# Designing a nanobody against the exodeoxyribonuclease 7 small subunit

The target is the small subunit of exodeoxyribonuclease 7 from Alphaproteobacteria, or possibly one domain of it. The site combines an N-terminal loop with a helical surface of hydrophobic and polar side chains, many of the latter acidic. All structures and outcomes here come from computation, not measurement.

Target sequence: MTTTLSFEDAMKRLEEIVQFLERGNIPLEEAVQAYEEGMILKQFCLEKLEHAQLRIEKVAGVPKKEPESVE

Starting nanobody: QVQLQESGGGLVQAGGSLTLSCAVSGLTFSTDSMGWFRQAPGKEREFVAAIRIRDGDTYYTDSVKGRFTISRDNAKNTVFLQMNSLKPEDTAVYYCAASRVKTLELLGYEGAIDYWGQGTQVTVSS

Predicted structure:
Amino acid sequence: MTTTLSFEDAMKRLEEIVQFLERGNIPLEEAVQAYEEGMILKQFCLEKLEHAQLRIEKVAGVPKKEPESVE
Amino acid sequence: QVQLQESGGGLVQAGGSLTLSCAVSGLTFSTDSMGWFRQAPGKEREFVAAIRIRDGDTYYTDSVKGRFTISRDNAKNTVFLQMNSLKPEDTAVYYCAASRVKTLELLGYEGAIDYWGQGTQVTVSS
């Protein structure tokens, strides 16, 4: 059970922000606010991807930056 | 600069109620939401509830729905968390938080939080 936004929902929200910003003819304050939220959503998505990549590397046997066990 | 100060924490019996308050000073025009987080000993801090400042819309984590209510005063410089039907698992340090984002569901991500309070202890005895 999670109270956080899913990666997929965050991507959908980010796409909506991009489309909103592409409309043009929007008040500056609304554009800045949308941009700032979009940057936070982007960082959230990047962190989700990083965590997914680390899980894949663990399963595939790829060591992370500081391998903990190597024979 | 924004300053957040929690109060109202304490010791309460299971099934009891508490109201937490968060006094806010220095709000900027970019702050759009406020919320509550909690951190139990040895656990990661977790999202509890959030409210959008302009319209009062709310969002809650599933484990507190129906028991906790977030609200704000008429001056919008104090945010409250009414906690009813408290359980021992609600024991934690509760933090007030403020954010520039409007998407309340994003507040579960701590990277979306701009300002944190100092925390207030809530202890629920069985």
């Amino acid at each position: 059970m999670t109270t956080t936004l899913s990666f997929e929902d965050a991507m959908k929200r980010l796409e909506e922000i991009v489309q909103f910003l592409e409309r043009g003819n929007i008040p500056l304050e609304e554009a800045v606010q949308a941009y700032e939220e979009g940057m936070i959503l982007k960082q959230f998505c990047l962190e989700k991807l990083e965590h997914a990549q680390l899980r894949i590397e663990k399963v595939a046997g790829v060591p992370k930056k500081e391998p903990e066990s190597v024979e | 600069q924004v300053q957040l100060q929690e109060s109202g924490g304490g010791l309460v019996q299971a099934g009891g109620s508490l109201t937490l308050s968060c006094a806010v000073s220095g709000l900027t025009f970019s702050t759009d939401s406020m919320g509550w987080f909690r951190q139990a000993p040895g656990k990661e801090r977790e999202f509890v509830a959030a409210i959008r400042i302009r319209d009062g819309d709310t969002y809650y984590t599933d484990s507190v729905k129906g028991r906790f209510t977030i609200s704000r005063d008429n001056a919008k410089n104090t945010v409250f968390l009414q906690m009813n039907s408290l359980k021992p698992e609600d024991t934690a340090v509760y933090y007030c938080a403020a954010s520039r984002v409007k998407t309340l569901e994003l507040l579960g991500y701590e990277g979306a939080i701009d300002y944190w309070g100092q925390g207030t202890q809530v202890t629920v005895s069985s």

Numbering runs sequentially along each chain, not by an antibody scheme. The binder's third complementarity-determining region (CDR3) makes most of the starting contacts. Each mutant is built from and compared with the reference, the best design so far.

## Val101His

Problem: Does this mutant gain or lose predicted affinity?

Solution: It loses a great deal. Val101 in CDR3 rests against target Glu37 and Ile40, whereas the mutant has no reliable pose. Histidine may be too large or polar here.

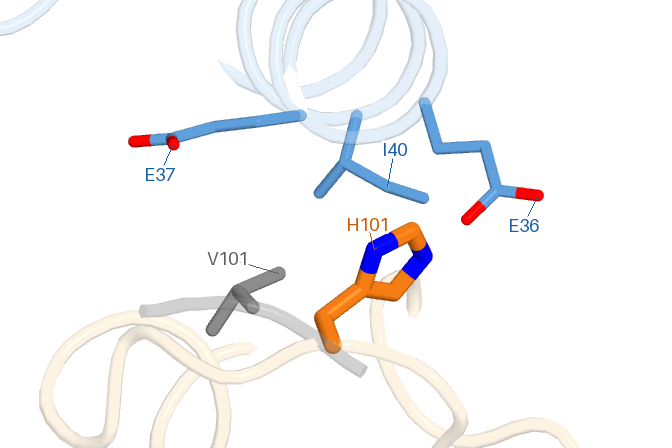
Val101His near target Glu37 and Ile40, with the old side chain gray, the new one orange and target residues blue. Dashes in these pictures mark polar contacts in a single prediction; the text counts only contacts that most of the models share.

## Asp32Tyr + Tyr59Trp + Thr103Trp

Problem: In the model, do these substitutions tighten or loosen the complex?

Solution: They tighten the modelled complex, and this mutant becomes the reference. In CDR3, Thr103's hydrogen bonds to target Arg13 and Glu37 give way to Trp103 packing against target Leu5, Arg13 and Leu41. CDR1 position 32 loses its hydrogen bond to target Gln33, and CDR2 position 59 trades one to the target's Thr3 backbone for a graze of Thr4.

Binder Arg100 also loses packing against target Glu36 and Ile40, as does binder Leu106 against target Phe44. Burying Trp103's broad ring plausibly outweighs these losses, though the substitution is not tested alone.

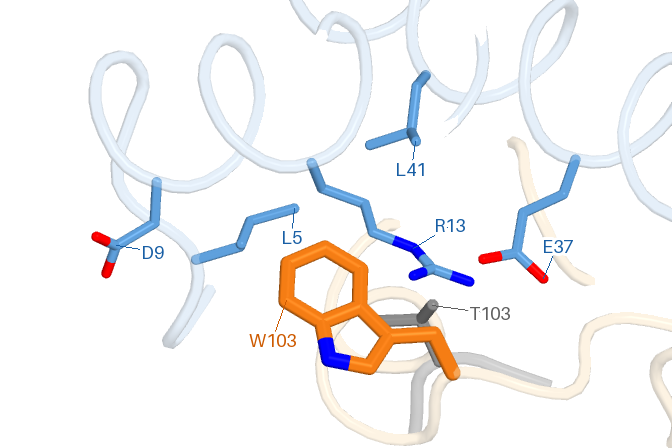
Thr103Trp among target Leu5, Arg13, Glu37 and Leu41.

## Gly108Lys

Problem: Is any binding benefit predicted?

Solution: None; it is a large predicted liability. Gly108 in CDR3 skims target Thr2 and Thr3, and with lysine the binder cannot be placed confidently. A long, charged side chain may fit poorly beside this loop.

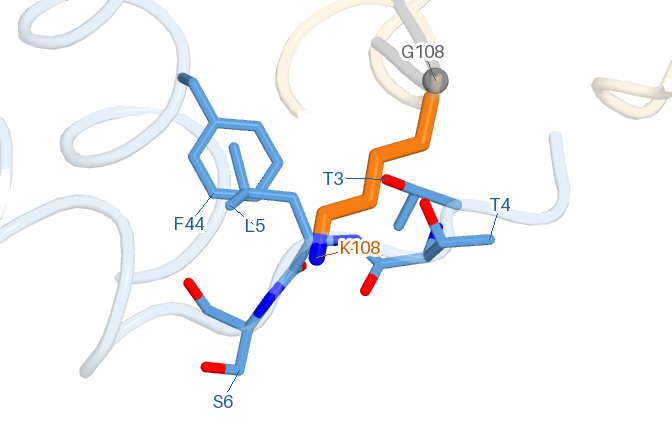
Gly108Lys overlaid on the reference pose, near target Thr3 and Leu5.

## Trp103Tyr + Tyr109Trp + Glu110Trp

Problem: Do these CDR3 substitutions favour or disfavour binding?

Solution: They strongly disfavour predicted binding, leaving no dependable pose. In the reference, Trp103 covers target Leu5, Arg13 and Leu41, while Tyr109 lies along target Ile40, Gln43 and Phe44 and hydrogen-bonds to Glu47. Binder Glu110 has no steady partner. Aromatic rings may not be interchangeable at these sites.

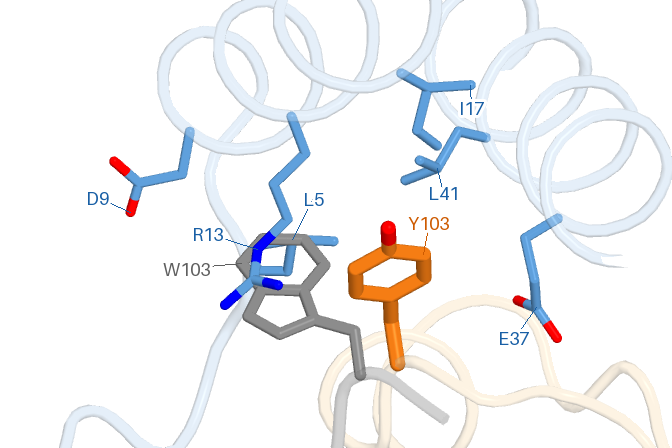
Trp103Tyr beside target Leu5, Arg13 and Leu41.

## Arg100Lys + Glu110Asp + Gly111Glu

Problem: Will this CDR3 mutant engage the target more strongly?

Solution: No, far less strongly in the model, which finds no firm pose. Binder Arg100 makes a salt bridge to target Glu36 and a backbone hydrogen bond to Gln33; binder Gly111 brushes target Ile40. Positions 100 and 110 keep their charges, so shorter reach or the added acid near an acidic helix could be responsible.

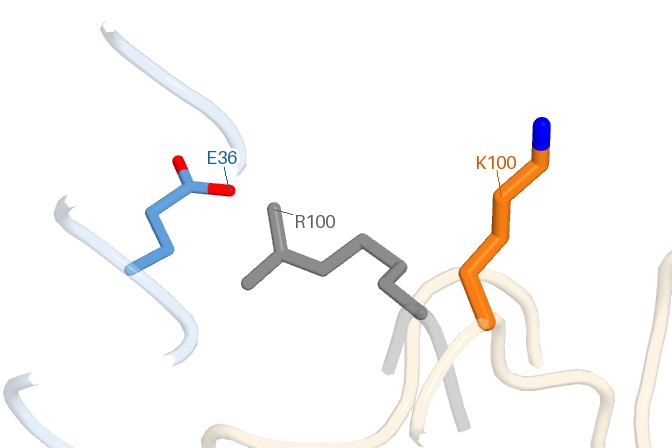
Arg100Lys beside target Glu36.

## Lys102Ser + Tyr109Val + Glu110Trp

Problem: Is this mutant a poorer binder than the reference?

Solution: Yes, it is predicted to be much poorer, and its placement is uncertain. Lys102 in CDR3 leans on target Gln33 and hydrogen-bonds through its backbone to target Glu37. Serine could keep that bond, but valine lacks both Tyr109's ring and its hydroxyl for target Glu47, a likely cost.

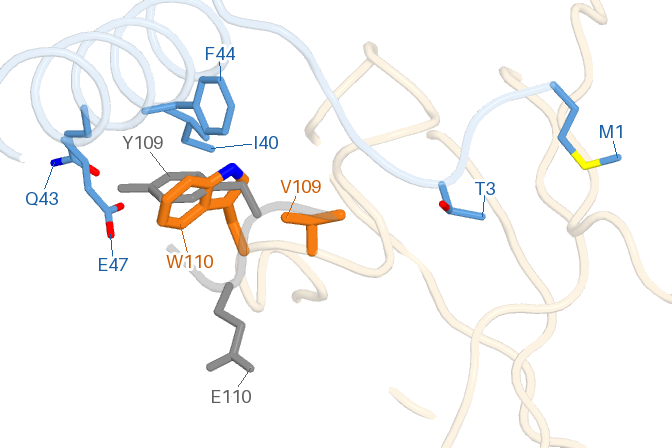
Tyr109Val + Glu110Trp with target Ile40, Phe44 and Glu47.

## Val101Trp + Leu106Thr + Gly108Thr

Problem: Does computed affinity rise or fall?

Solution: It falls sharply, and no clear pose emerges. In the reference, Leu106 in CDR3 nestles against target Ile40 and Leu41, while binder Val101 and Gly108 make only light contact. Threonine at 106 offers less hydrophobic surface, and tryptophan at 101 may crowd the helix.

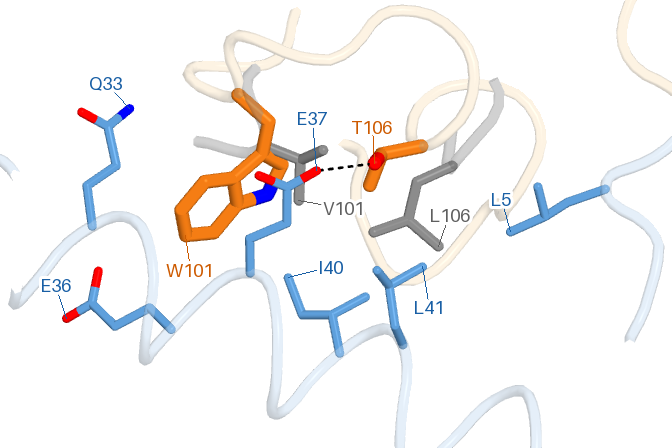
Val101Trp + Leu106Thr near target Glu37, Ile40 and Leu41.

## Tyr109Arg

Problem: Does this substitution tighten or loosen the modelled complex?

Solution: It loosens it greatly, leaving the pose unresolved. Arginine could in principle pair with target Glu47, but Tyr109 both hydrogen-bonds to that residue and covers target Ile40 and Phe44. Opposite charge apparently cannot replace the ring's fit.

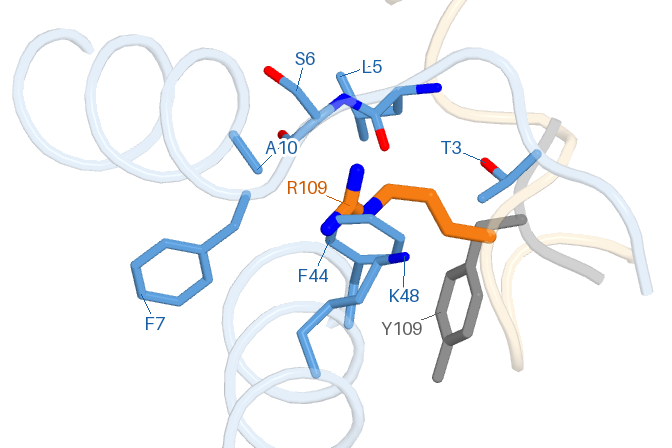
Tyr109Arg overlaid on the reference pose, near target Leu5, Phe7 and Phe44.

## Gly111Leu

Problem: Does leucine here bring any binding benefit?

Solution: No, the predicted harm is large. Gly111 only grazes target Ile40, and the mutant has no trustworthy pose. CDR3 may need glycine's small size or backbone freedom here.

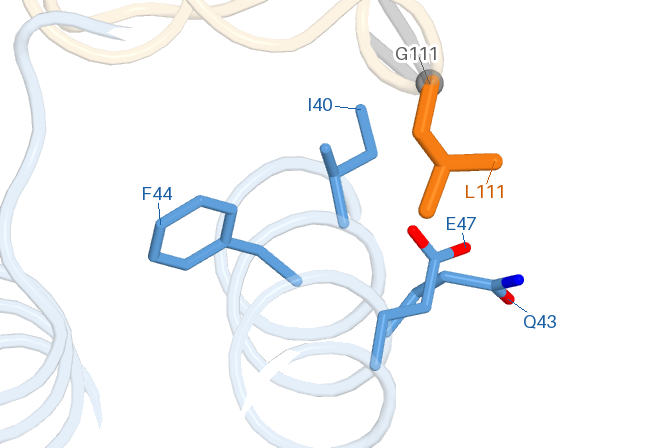
Gly111Leu overlaid on the reference pose, near target Ile40 and Gln43.

## Val101Phe + Gly108Arg + Tyr109Phe

Problem: Is binding favoured or disfavoured?

Solution: It is heavily disfavoured in the model, with no settled pose. Bulky side chains replace the lightly touching Val101 and Gly108, and binder position 109 loses the hydroxyl that bonds to target Glu47. Arginine at 108 resembles the earlier lysine, so the hydroxyl's own value remains unclear.

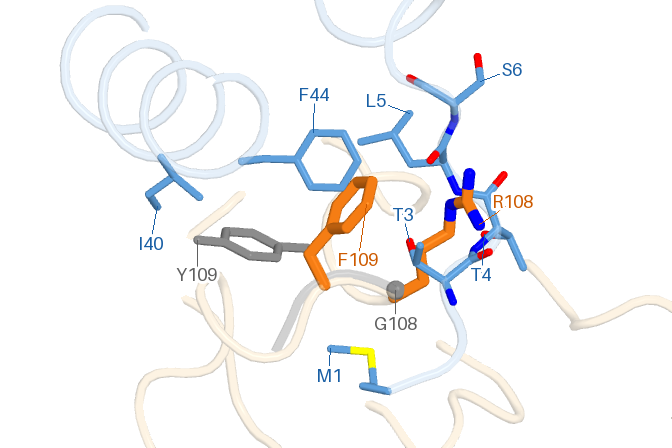
Gly108Arg + Tyr109Phe overlaid on the reference pose, near target Thr3, Leu5 and Phe44.

## Phe29Gln

Problem: Will this CDR1 substitution let the binder engage more strongly?

Solution: Yes, it is predicted to, and this mutant becomes the reference. Phe29 has no steady target contact, and Gln29 just reaches the target's Glu29. Elsewhere, binder Tyr32 now meets target Gln33, and binder Arg100 regains packing against target Glu36 and Ile40. The benefit may be indirect, through how the loops settle.

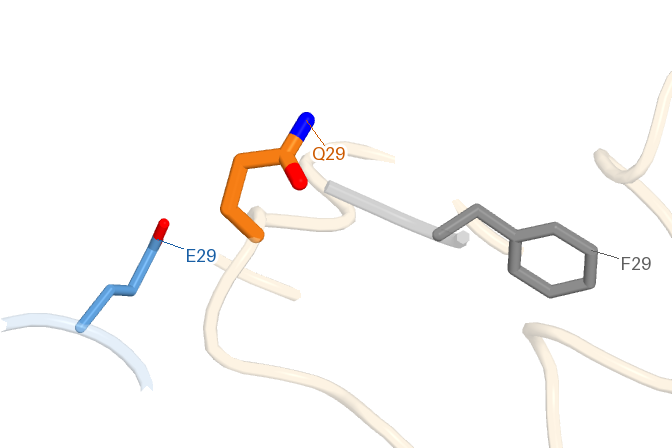
Phe29Gln near target Glu29, with the earlier binder overlaid on the mutant's pose.

## Gln29Tyr + Trp103Asp + Ala112Ile

Problem: Does this mutant bind more poorly than the reference?

Solution: Yes, far more poorly by prediction, with no convincing pose. Trp103 now spans target Leu5, Asp9, Ala10, Arg13 and Leu41, whereas binder Gln29 and Ala112 (CDR3) merely brush target Glu29 and Ile40, respectively. Replacing the ring with an acid near target Asp9 is probably the main cost.

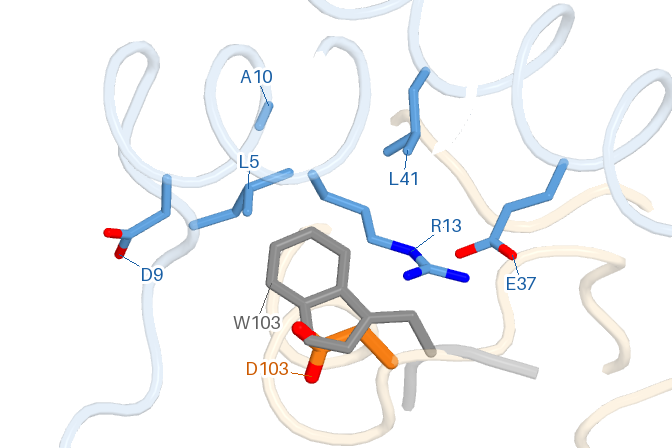
Trp103Asp among target Leu5, Asp9, Arg13 and Leu41.

## Tyr32Ala + Trp103Asp + Gly111Trp

Problem: Is affinity gained or lost?

Solution: Much predicted affinity is lost, along with any reliable placement. The mutant removes Tyr32's ring from target Gln33 and Trp103's from the patch around target Leu5 and Leu41. It also enlarges binder position 111, where leucine alone is harmful. Any of these could contribute.

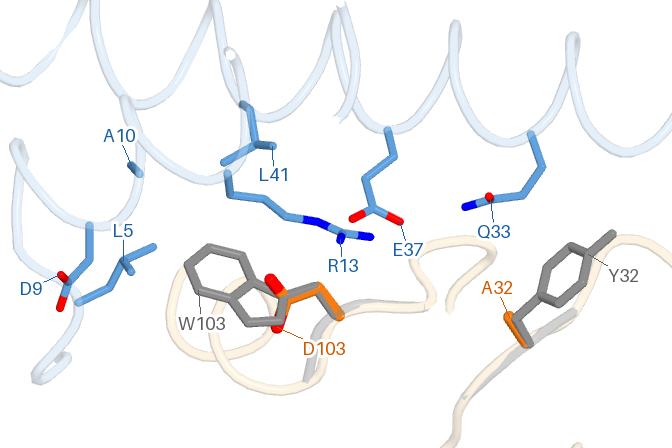
Tyr32Ala + Trp103Asp overlaid on the reference pose, near target Arg13, Gln33 and Leu41.

## Arg100Ile + Gly108Ser + Tyr109Leu

Problem: Is the computed complex tighter or looser?

Solution: It is much looser, and its geometry is uncertain. Isoleucine cannot keep Arg100's salt bridge to target Glu36, nor leucine Tyr109's hydrogen bond to target Glu47. These losses probably matter more than changing Gly108, which skims target Met1.

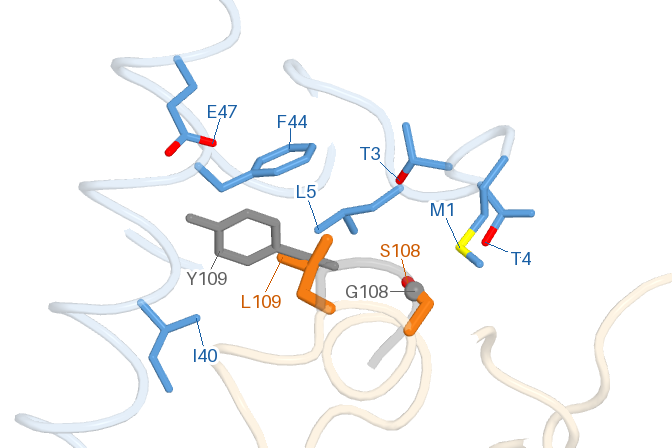
Gly108Ser + Tyr109Leu near target Met1, Phe44 and Glu47.

## Thr31Ile + Arg54Ser + Gly108Val

Problem: Is there any binding benefit from this combination?

Solution: Yes, a predicted benefit, and this mutant becomes the reference. Where Gly108 only grazes target Met1, Val108 sits against target Thr3 and Leu5. Binder framework residues Thr61 and Asp62 also gain hydrogen bonds to target Thr3.

Binder positions 31 (CDR1) and 54 (CDR2) make no steady contact before or after. Compact, hydrophobic valine is therefore the likeliest contributor, although no mutant isolates it.

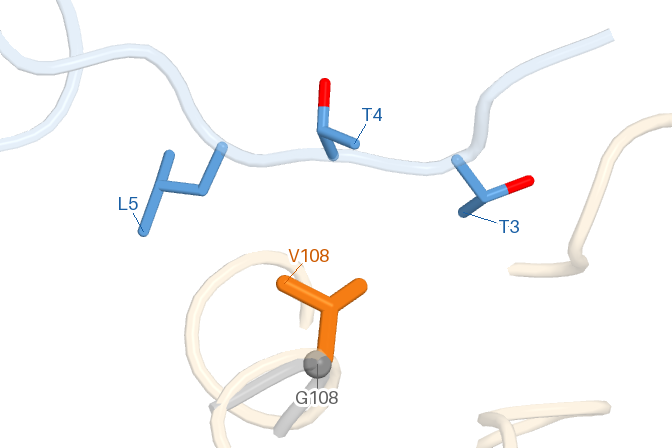
Gly108Val beside target Thr3, Thr4 and Leu5.

## Tyr109Asp

Problem: Does aspartate here favour or disfavour binding?

Solution: It greatly disfavours predicted binding, and no secure pose remains. Tyr109 covers target Ile40 and Phe44 and hydrogen-bonds to Glu47. Aspartate lacks the ring and probably repels that glutamate.

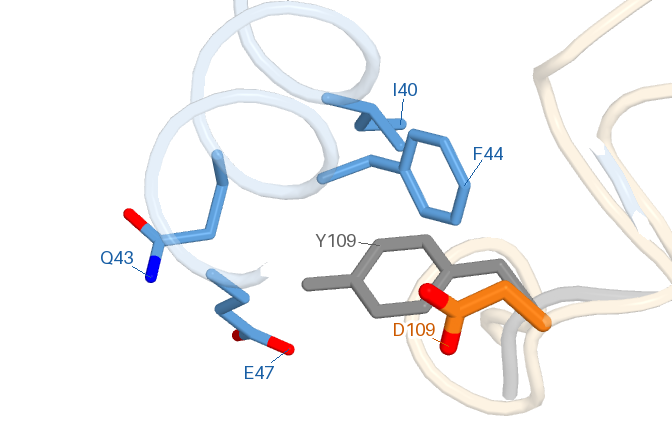
Tyr109Asp overlaid on the reference pose, near target Ile40, Phe44 and Glu47.

## Val101Ala + Leu106Tyr + Tyr109Ser

Problem: Will this mutant hold the target more strongly?

Solution: No, far less strongly in the model, which cannot place it reliably. In the reference, Val101 meets target Glu37, Leu106 meets target Ile40 and Leu41, and Tyr109 extends to target Phe44 and Glu47. Shrinking two side chains while enlarging the third probably spoils the fit along this helix.

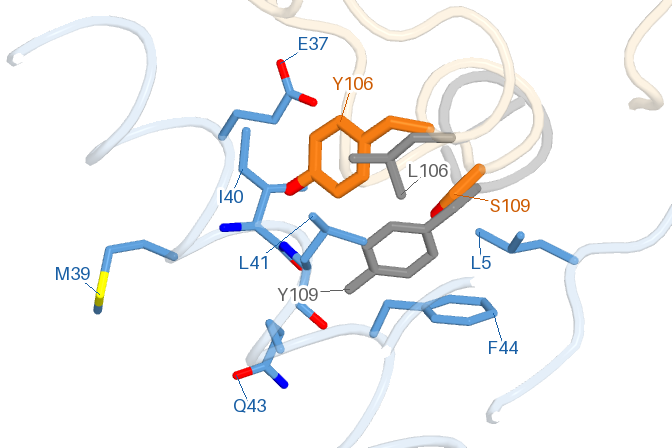
Leu106Tyr + Tyr109Ser overlaid on the reference pose, near target Ile40, Leu41 and Phe44.

## Tyr32His + Arg100Leu + Leu106Val

Problem: Is this a poorer binder than the reference?

Solution: Yes, a far poorer predicted binder, without a well-defined pose. Histidine may not reproduce Tyr32's hydrogen bond to target Glu29 or its packing against Gln33. Leucine cannot form Arg100's salt bridge to target Glu36, and valine may fall short of target Ile40 and Leu41. Their separate effects are unknown.

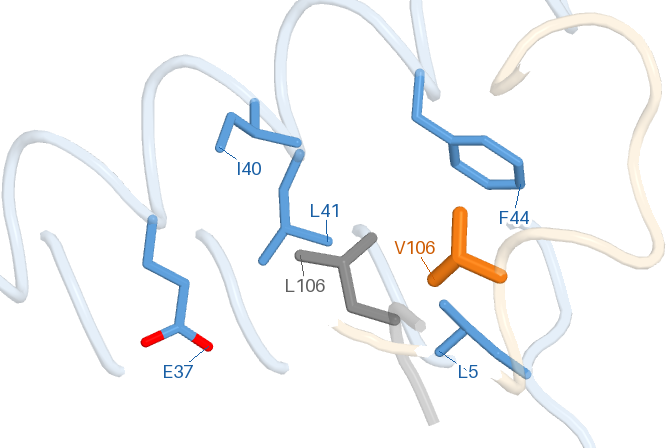
Leu106Val beside target Ile40 and Leu41.

## Lys102Ser + Trp103Ser + Val108Ala

Problem: Does this mutant gain or lose affinity?

Solution: It loses much of its predicted affinity. Packing gives way to glancing contact at each position: Ser102 with target Gln33, Ser103 with target Glu37 and Ala108 with target Thr3. Binder Asp62 loses its hydrogen bond to target Thr3, and Arg100 its salt bridge to target Glu36. A new hydrogen bond from Tyr109 to target Gln43 apparently cannot compensate.

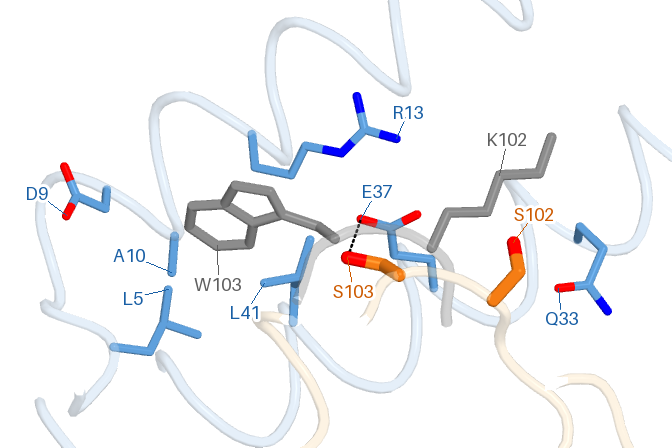
Lys102Ser + Trp103Ser near target Arg13, Gln33 and Glu37.

## What this target wants from a binder

The best design carries Phe29Gln + Thr31Ile + Asp32Tyr + Arg54Ser + Tyr59Trp + Thr103Trp + Gly108Val. It is predicted to bind far better than the start, with a confidently modelled interface.

Final sequence: QVQLQESGGGLVQAGGSLTLSCAVSGLTQSIYSMGWFRQAPGKEREFVAAIRISDGDTWYTDSVKGRFTISRDNAKNTVFLQMNSLKPEDTAVYYCAASRVKWLELLVYEGAIDYWGQGTQVTVSS

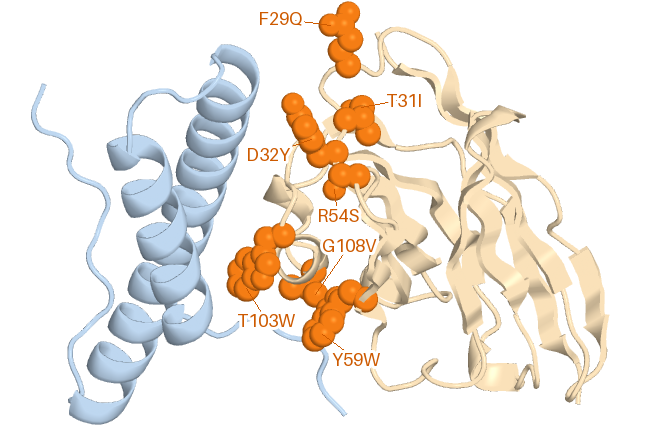
The final complex, with the target pale blue, the binder pale orange and side chains that differ from the start as orange spheres.

The predictions favour a CDR3 that covers the target's hydrophobic patch. Tryptophan at 103 lies over target Leu5, Arg13 and Leu41, leucine at 106 over target Ile40 and Leu41, and valine at 108 against target Thr3 and Leu5. Tyrosine at 109 supplies a ring for target Ile40 and Phe44 and a hydroxyl for Glu47.

Around this core, they favour polar partners: Arg100 for target Glu36, the Lys102 backbone for target Glu37, Tyr32 for target Glu29, and Thr61 and the Asp62 backbone for target Thr3. Glutamine is preferred to phenylalanine at binder position 29.

Single substitutions argue against histidine replacing the compact Val101, lysine at 108, arginine or aspartate at 109, and leucine replacing Gly111. The predictions also discourage shrinking Trp103 or replacing Arg100 or Leu106, though that evidence comes only from combined substitutions.